# Designing a minibinder for RimI

The target is RimI, the ribosomal protein S18 acetylase from Lachnospiraceae, possibly represented here by a single domain. The binder is a 65-residue miniprotein.

Target sequence: MTADDYEGVAGLWHTIKGFAIRSIDDSYEGVAKFLRRNPTTSVVARYKGEVVGAILCGHDGRRGCLYHVCVREDMRRKGIGKAMVVKCMEALKAEEISKVSLIAFTKNDVGNAFWKEIGWTERLDLNYYDFTLNTENIVRFNS

Starting binder: MDQIDELLDLLESEDLEGLTIETAGGLVFFFIRKKDGRLHVYIFDEEEAREFFRRLARRRRRRRR

Structure prediction before any mutation:
Amino acid sequence: MTADDYEGVAGLWHTIKGFAIRSIDDSYEGVAKFLRRNPTTSVVARYKGEVVGAILCGHDGRRGCLYHVCVREDMRRKGIGKAMVVKCMEALKAEEISKVSLIAFTKNDVGNAFWKEIGWTERLDLNYYDFTLNTENIVRFNS
Amino acid sequence: MDQIDELLDLLESEDLEGLTIETAGGLVFFFIRKKDGRLHVYIFDEEEAREFFRRLARRRRRRRR
Repeated sequence: MTADDYEGVAGLWHTIKGFAIRSIDDSYEGVAKFLRRNPTTSVVARYKGEVVGAILCGHDGRRGCLYHVCVREDMRRKGIGKAMVVKCMEALKAEEISKVSLIAFTKNDVGNAFWKEIGWTERLDLNYYDFTLNTENIVRFNS
Repeated sequence: MDQIDELLDLLESEDLEGLTIETAGGLVFFFIRKKDGRLHVYIFDEEEAREFFRRLARRRRRRRR
């Protein structure tokens, strides 16, 4: 995945009901910045010339993280999501990263079932804390 | 240029580091690693995958070997 894929990837994001889009992070400039720091670990999947799946994947030299894991609705349940996640994990492993994680909404039943199905571990023994550093990074949820 | 020709051009380029092919759910997955470490996935149905191999064979014959 490169910044040249942004139009297709962002287009996919906007088709996914309930997807959270953040005005700074998910702008072209925000994604380009992410890909400059993490040039080898993100994945784009194409079918008939269209973007049908994408993962923003990065690391800080210690842990990997996945963002915006998605497959176009009509292309789900065909192994695309699993295939993309496996390739992200292989890319992280090649950079000597020992663990990858993600954060999912608890009400995302489909997404949470997917992670369990492919063998990821749900952590019930942790608290998650965040702090907003830039209030201009406004979240919008797709209807 | 269609997705098959894009993949064939990439296979002939100096940018390719690796290619793996997997099947699942009636689809054929082409996993492409470029020399800069970037990863792309091309997904074909069975007919497109057969056409890819037919075009690959034609390109090899044109190389007059």

The target's site includes a strand running through V43–Y47, a helical face bearing I80, A83, M84 and K87, nearby loops and the N-terminus. All structures and binding outcomes here are computed, not measured.

Each variant is made from, and compared with, the working design, meaning the best one so far. Replacements are always in the binder.

## The third strand and first helix

Problem: Can I43→R be regarded as beneficial for engaging the target?

Solution: No, it is predicted to be severely detrimental. In the binder's third strand, I43 shares a backbone hydrogen bond with target R46 and rests against Y47 and I80. With arginine, no reliable bound arrangement emerges, probably because this greasy patch cannot accommodate a long, charged side chain.

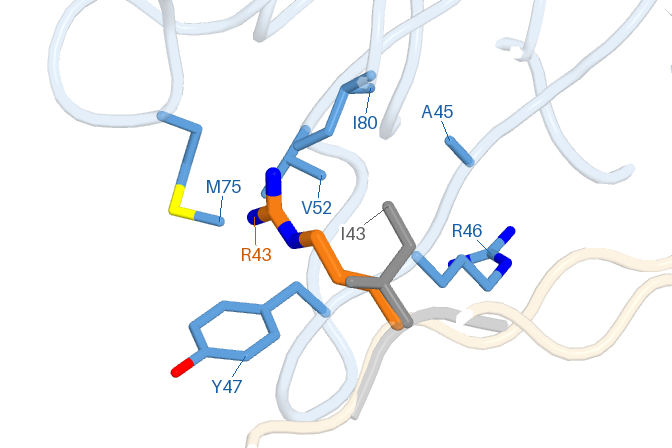
I43→R is overlaid on the earlier pose near target R46, Y47 and I80, with the old side chain gray, the new one orange and target residues blue. Each close-up shows one of several predicted models, with close polar atoms joined by dashes; the description keeps to bonds found in a majority of the models.

Problem: Is the V41→D variant worse at binding than the working design?

Solution: Yes, it is predicted to be far worse. In the same strand, V41 pairs its backbone with target V44 and R46 and lies against A45. The variant cannot be placed dependably, which suggests a heavy cost for burying a carboxylate here.

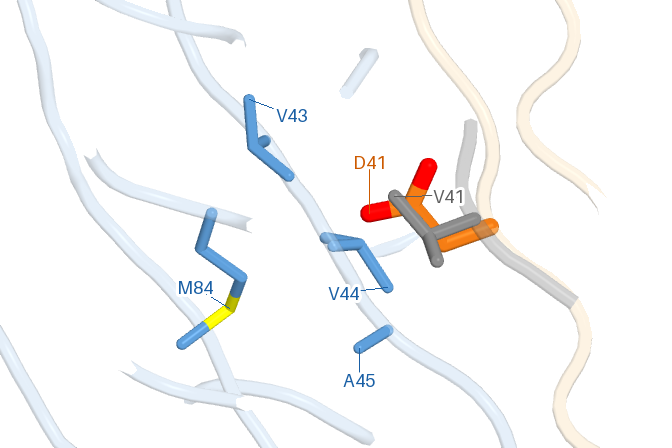
V41→D is shown with target V43, V44, A45 and M84.

Problem: What does Q3→R do to the interaction?

Solution: It loosens the modelled interaction. Q3, in the binder's first helix, leans on target Y47 and hydrogen-bonds to the G49 backbone. Arginine leaves the binding pose uncertain, perhaps through repulsion from target R46 and K48.

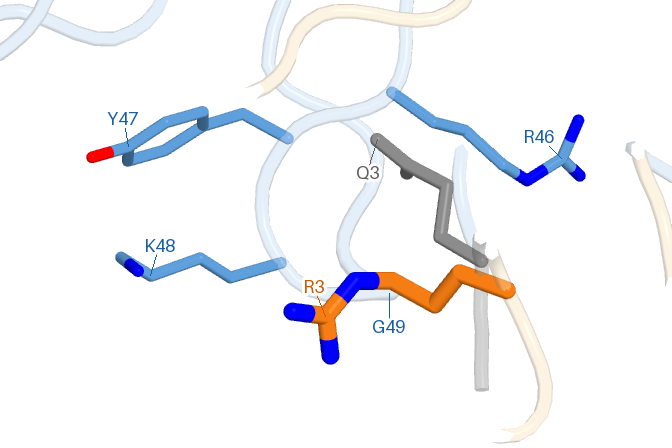
Q3→R is shown with target R46, Y47, K48 and G49.

## Around the target's lysines

Problem: Which binds more tightly, the E22→D variant or the working design?

Solution: Neither; they look equivalent in the prediction. E22, in the binder's first strand, only grazes target K87, and the shorter aspartate makes no lasting contact. There seems to be little to lose.

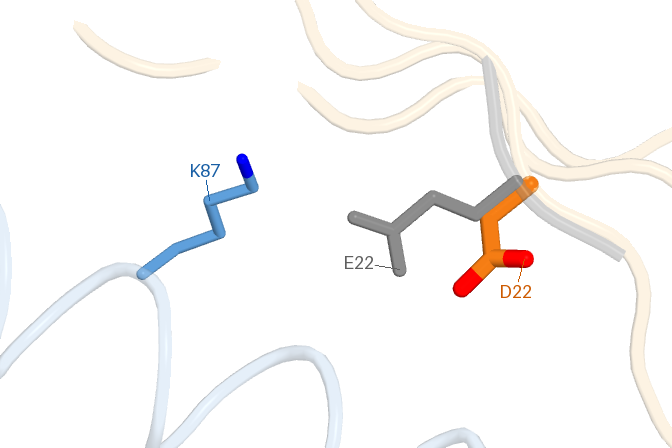
E22→D is shown with target K87.

Problem: Would D45→N help or hurt the interaction?

Solution: Neither, by the computed result. Binder loop residue D45 forms a salt bridge with target K48, while neutral asparagine merely brushes Y47 and K48. Binder F29 also loses contact with target G79. The bridge appears dispensable, possibly because binder E48 also pairs with that lysine in the working design.

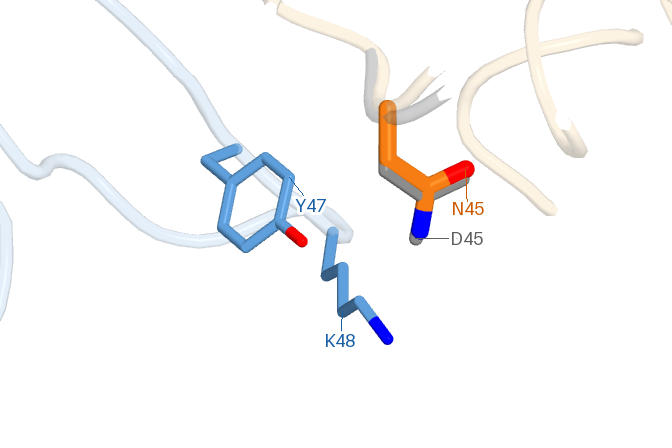
D45→N is shown with target Y47 and K48.

Problem: Should G25→N be considered a gain-of-binding variant?

Solution: Yes, it gains predicted binding. The glycine, in a binder loop, scarcely reaches target K78. Asparagine settles against that residue and hydrogen-bonds to its backbone, plausibly anchoring the loop. N25 joins the working design.

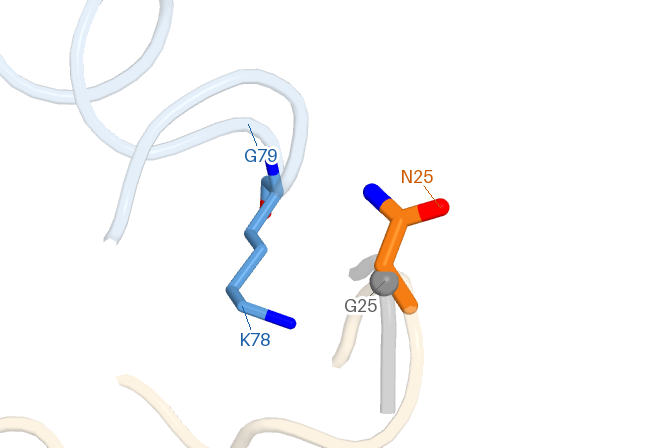
G25→N is shown with target K78 and G79.

## The strand pairing and its surroundings

Problem: Is L39→Q beneficial for engaging the target?

Solution: Yes, it is predicted to be beneficial. Third-strand L39 contacts target V43 and K87 and shares a backbone hydrogen bond with M1. Glutamine keeps only the K87 contact, but adds a hydrogen bond to that residue's backbone. Elsewhere, binder L27 loses touch with target I80, and binder V41 loses its bond to V44. An amide able to satisfy a backbone group may outweigh these losses. Q39 is carried forward.

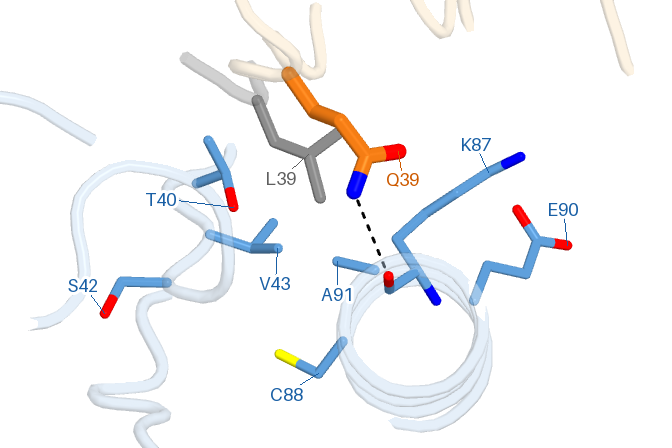
L39→Q is shown with target S42, V43, K87 and A91.

Problem: Does the L27→E/V41→E variant bind worse than the working design?

Solution: Yes, far worse in the prediction. Second-strand L27 lies against target K78, while V41 touches A45 and pairs with the R46 backbone. With both glutamates, no trustworthy complex forms. The earlier aspartate result makes charge at position 41 a likely cause, but neither replacement is isolated here.

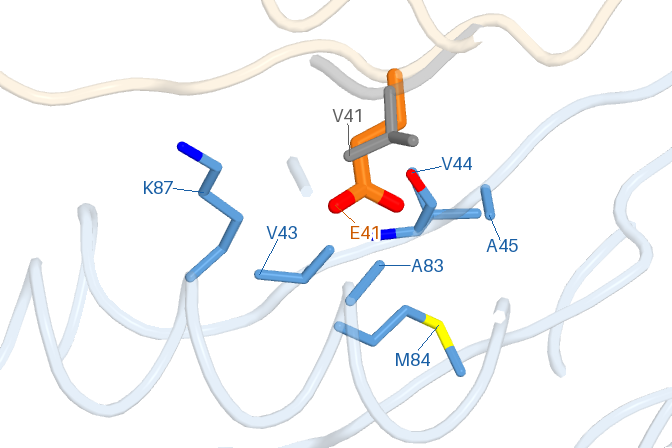
The V41→E replacement is overlaid on the earlier pose near target V43, A45, M84 and K87.

Problem: What does I43→V do to the interaction?

Solution: Nothing notable; the modelled interaction holds. Valine retains the backbone bond to target R46 and the contact with Y47, though it no longer reaches I80. A smaller branched hydrophobe apparently suffices. The working design keeps I43.

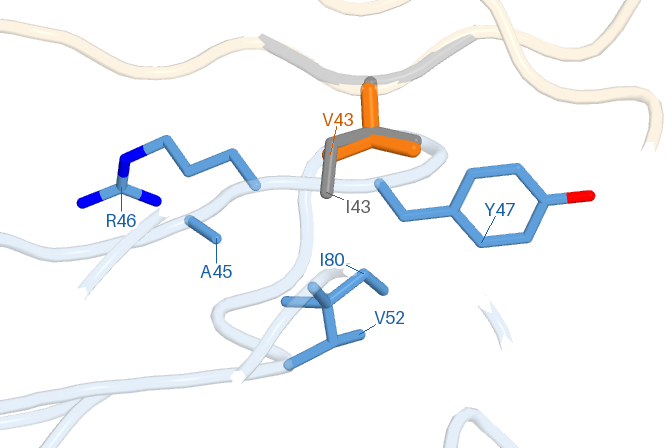
I43→V is shown with target R46, Y47 and I80.

Problem: Between the G37→D variant and the working design, which binds more tightly?

Solution: The working design is predicted to. G37, in the third strand, hardly meets target T40. Aspartate makes fuller contact, and binder V41 regains its backbone bond to target V44, so the contacts do not explain the decline. The binder may need glycine's conformational freedom here.

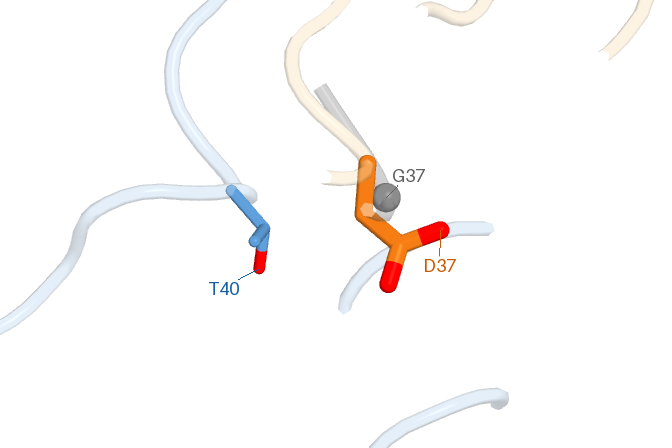
G37→D is shown with target T40.

Problem: Would Q3→Y help or hurt?

Solution: Neither, really, as modelled. In the working design, Q3 touches target R46 and Y47 and hydrogen-bonds to the backbones of K48 and G49. Tyrosine trades all this for contact with K48. Those bonds thus look optional, and arginine's earlier penalty may owe more to charge than to bulk.

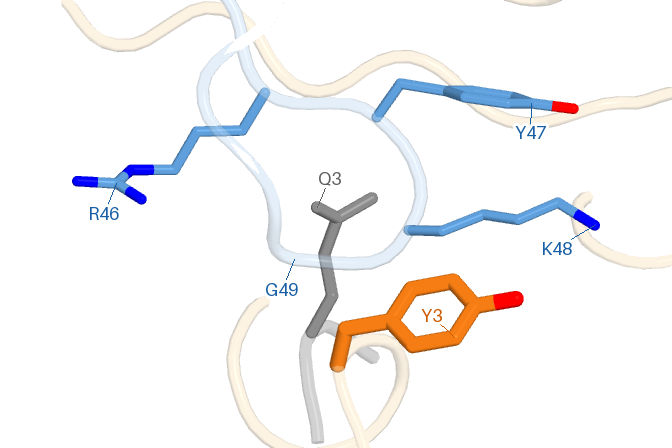
Q3→Y is shown with target R46, Y47, K48 and G49.

Problem: Does V41→I count as a gain-of-binding variant?

Solution: Yes, binding is expected to improve. Isoleucine preserves valine's contact with target A45 and backbone bond to R46, and also reaches M84. Its extra carbon probably fills nonpolar space between the target's strand and helix. The working design takes on I41.

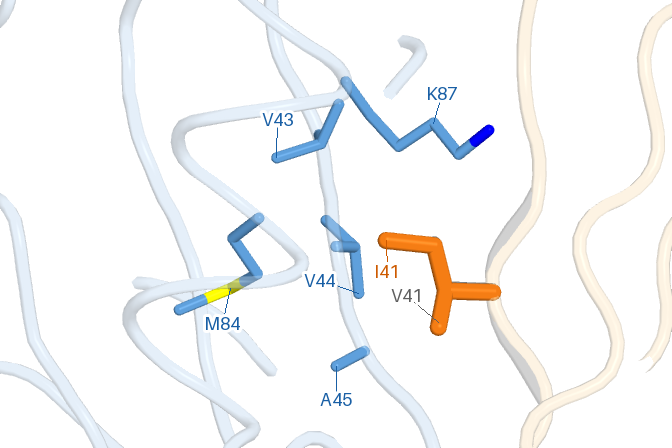
V41→I is shown with target V43, A45 and M84.

Problem: Can I41→A be regarded as beneficial?

Solution: No, it is computed to be detrimental. Alanine still touches target A45 and pairs with the R46 backbone, adding a bond to V44, but cannot reach M84.

The wider interface shifts too. Binder T20 and E22 engage target K87, and binder L27 meets I80. Meanwhile, binder Q3 leaves target Y47, and binder R38 and Q39 lose their bonds to P39 and K87, respectively. These exchanges apparently cannot offset an underfilled pocket.

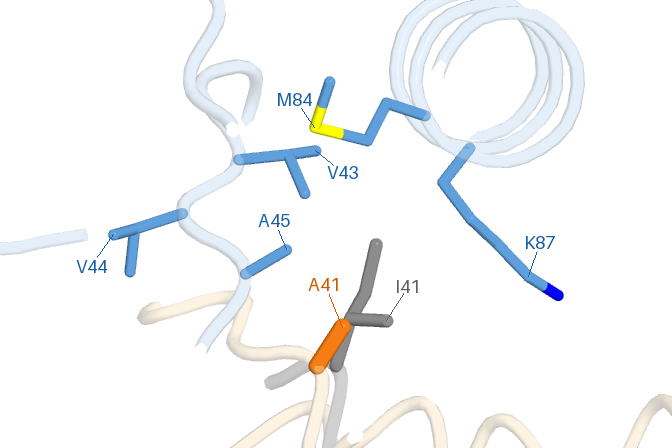
I41→A is shown with target V44, A45, M84 and K87.

## From the target's N-terminus to its helical face

Problem: Is the H40→R variant worse at binding than the working design?

Solution: No, their predicted binding is comparable. Third-strand H40 has no persistent partner. Arginine forms a salt bridge with target D5 but also approaches the positive R46, so attraction and repulsion may cancel. Binder Q3 and Y42 gain contact with target R46, and binder I41 bonds to the V44 backbone, without evident benefit. H40 stays in the working design.

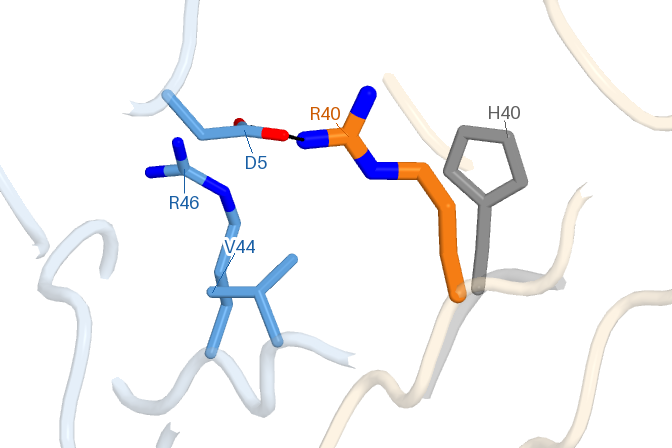
H40→R is shown with target D5, V44 and R46.

Problem: With I41 now in place, what does I43→V do to the interaction?

Solution: Again, the predicted interaction holds. This time valine preserves all of isoleucine's contacts, touching target Y47 and I80 and pairing with the R46 backbone. Either hydrophobe seems to fit, and I43 remains.

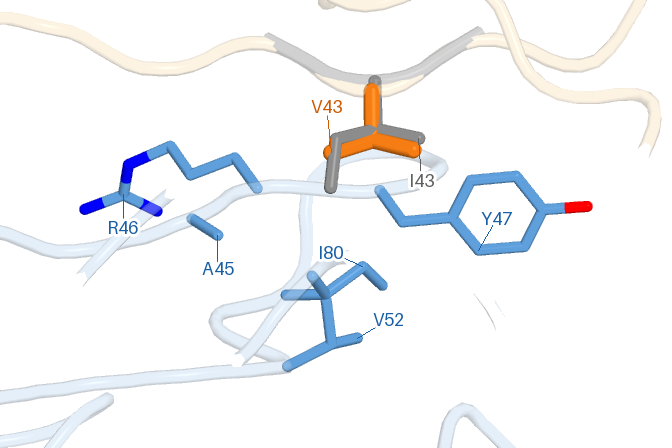
I43→V is shown with target A45, R46, Y47 and I80.

Problem: Which is the tighter binder, the R38→D variant or the working design?

Solution: Neither stands out in the prediction. Third-strand R38 hydrogen-bonds to the backbone of target P39. Aspartate instead bonds to the M1 backbone and nestles against M1 and T2, close to the like-charged D5. Binder Q39 gives up target K87 for bonds to the M1 and T40 backbones, and binder Q3 gains contact with R46. This looks like an even trade, and R38 is retained.

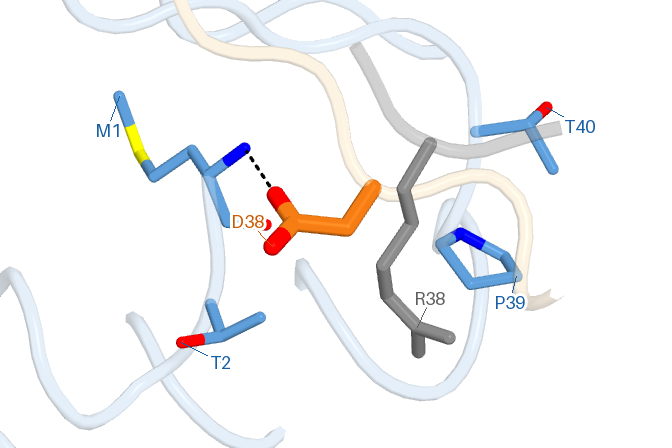
R38→D is shown with target M1, T2, P39 and T40.

Problem: Would F31→Q/Y42→F help or hurt the interaction?

Solution: It is expected to hurt. Second-strand F31 covers target A83 and K87, whereas glutamine contacts only K87. Position 42, in the third strand, just skims target R46 with either ring. Binder Q39 gains bonds to the target's M1 and T40 backbones and binder H40 meets V44, while binder R38 loses its bond to P39. Reduced nonpolar cover over A83 is a plausible cause, though neither replacement is tested alone.

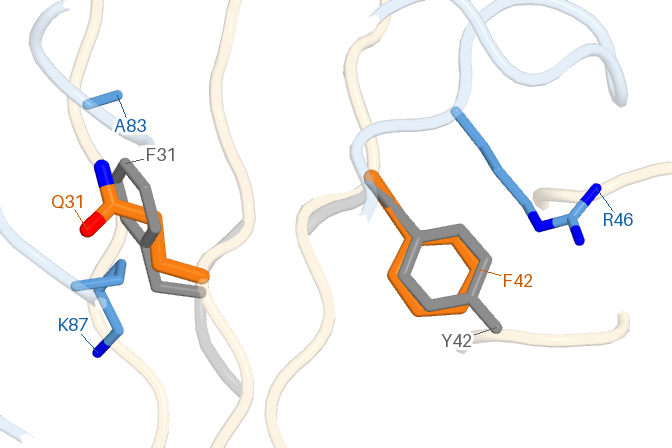
F31→Q/Y42→F is shown with target R46, A83 and K87.

Problem: Should R38→Q be considered a gain-of-binding variant?

Solution: No, the predicted effect is neutral. Glutamine keeps arginine's hydrogen bond to the target's P39 backbone and adds one to M1. This position seems to accept varied polar side chains without needing positive charge.

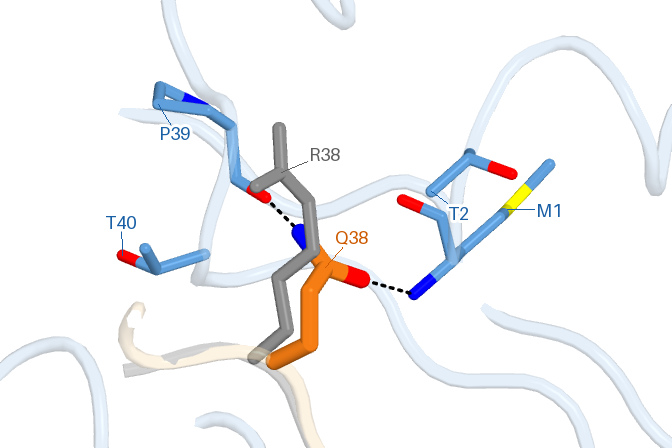
R38→Q is shown with target M1, T2, P39 and T40.

Problem: Is R38→D/H40→R beneficial for engaging the target?

Solution: Yes, the pair is predicted to be beneficial, although each replacement alone is neutral. D38 exchanges the bond to target P39 for one to the M1 backbone, and lies against M1 and T2. Where histidine had no steady partner, R40 bridges to target D5 and rests on V44. Binder R33 and Q39 gain bonds to the target's T40 and M1 backbones, respectively, and binder Q3 touches R46.

D38 still sits near target D5, and R40 near target R46. The new, opposite charges may soften each other's repulsions. Both replacements are kept.

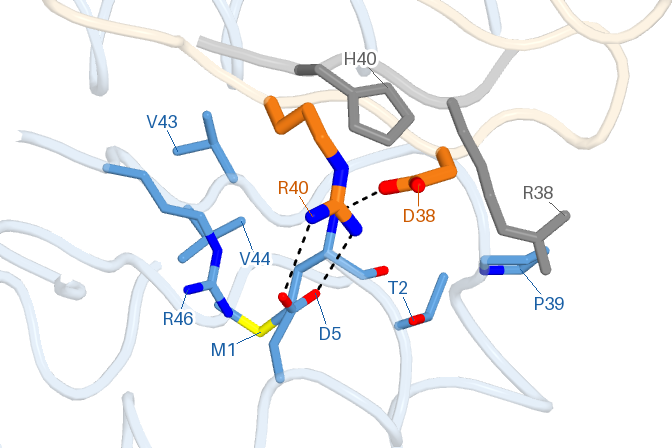
R38→D/H40→R is shown with target M1, T2, D5, V44 and R46.

## The whole interface

The best design overall carries G25→N/R38→D/L39→Q/H40→R/V41→I. It is predicted to bind far better than the starting design, with a confidently modelled interface.

Final binder: MDQIDELLDLLESEDLEGLTIETANGLVFFFIRKKDGDQRIYIFDEEEAREFFRRLARRRRRRRR

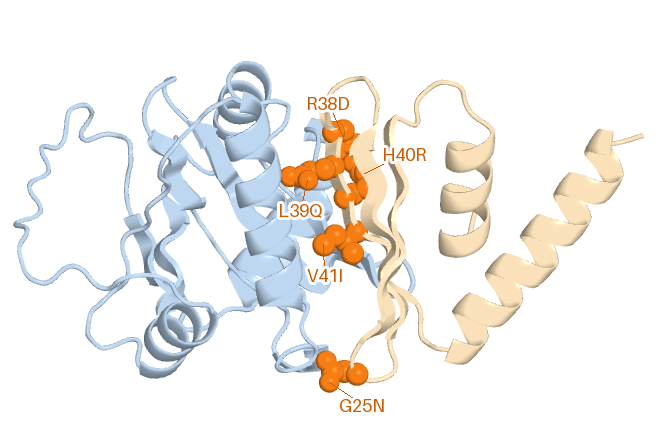
The final complex shows the target in pale blue and the binder in pale orange, with side chains that differ from the start as orange spheres.

The predictions favor a binder strand that pairs with the target's backbone at V44 and R46 and carries branched hydrophobes at positions 41 and 43. Isoleucine does best among the residues tried at 41, where it finally contacts target V43, A45, A83 and M84. Either isoleucine or valine serves at 43, against target Y47 and I80. Binder F29 and F31 cover the target's helical face, though their individual contributions are untested.

Around this core, the predictions favor amides that reach the target's backbone, with binder N25 at K78 and binder Q39 at K87 and the T41–S42 loop. Near the target's N-terminus, they favor binder D38 and R40 together.

They disfavor acidic residues or alanine at binder position 41, arginine at 43 or 3, aspartate in place of G37, and the F31→Q/Y42→F combination. An added contact or surface salt bridge does not by itself ensure better predicted binding.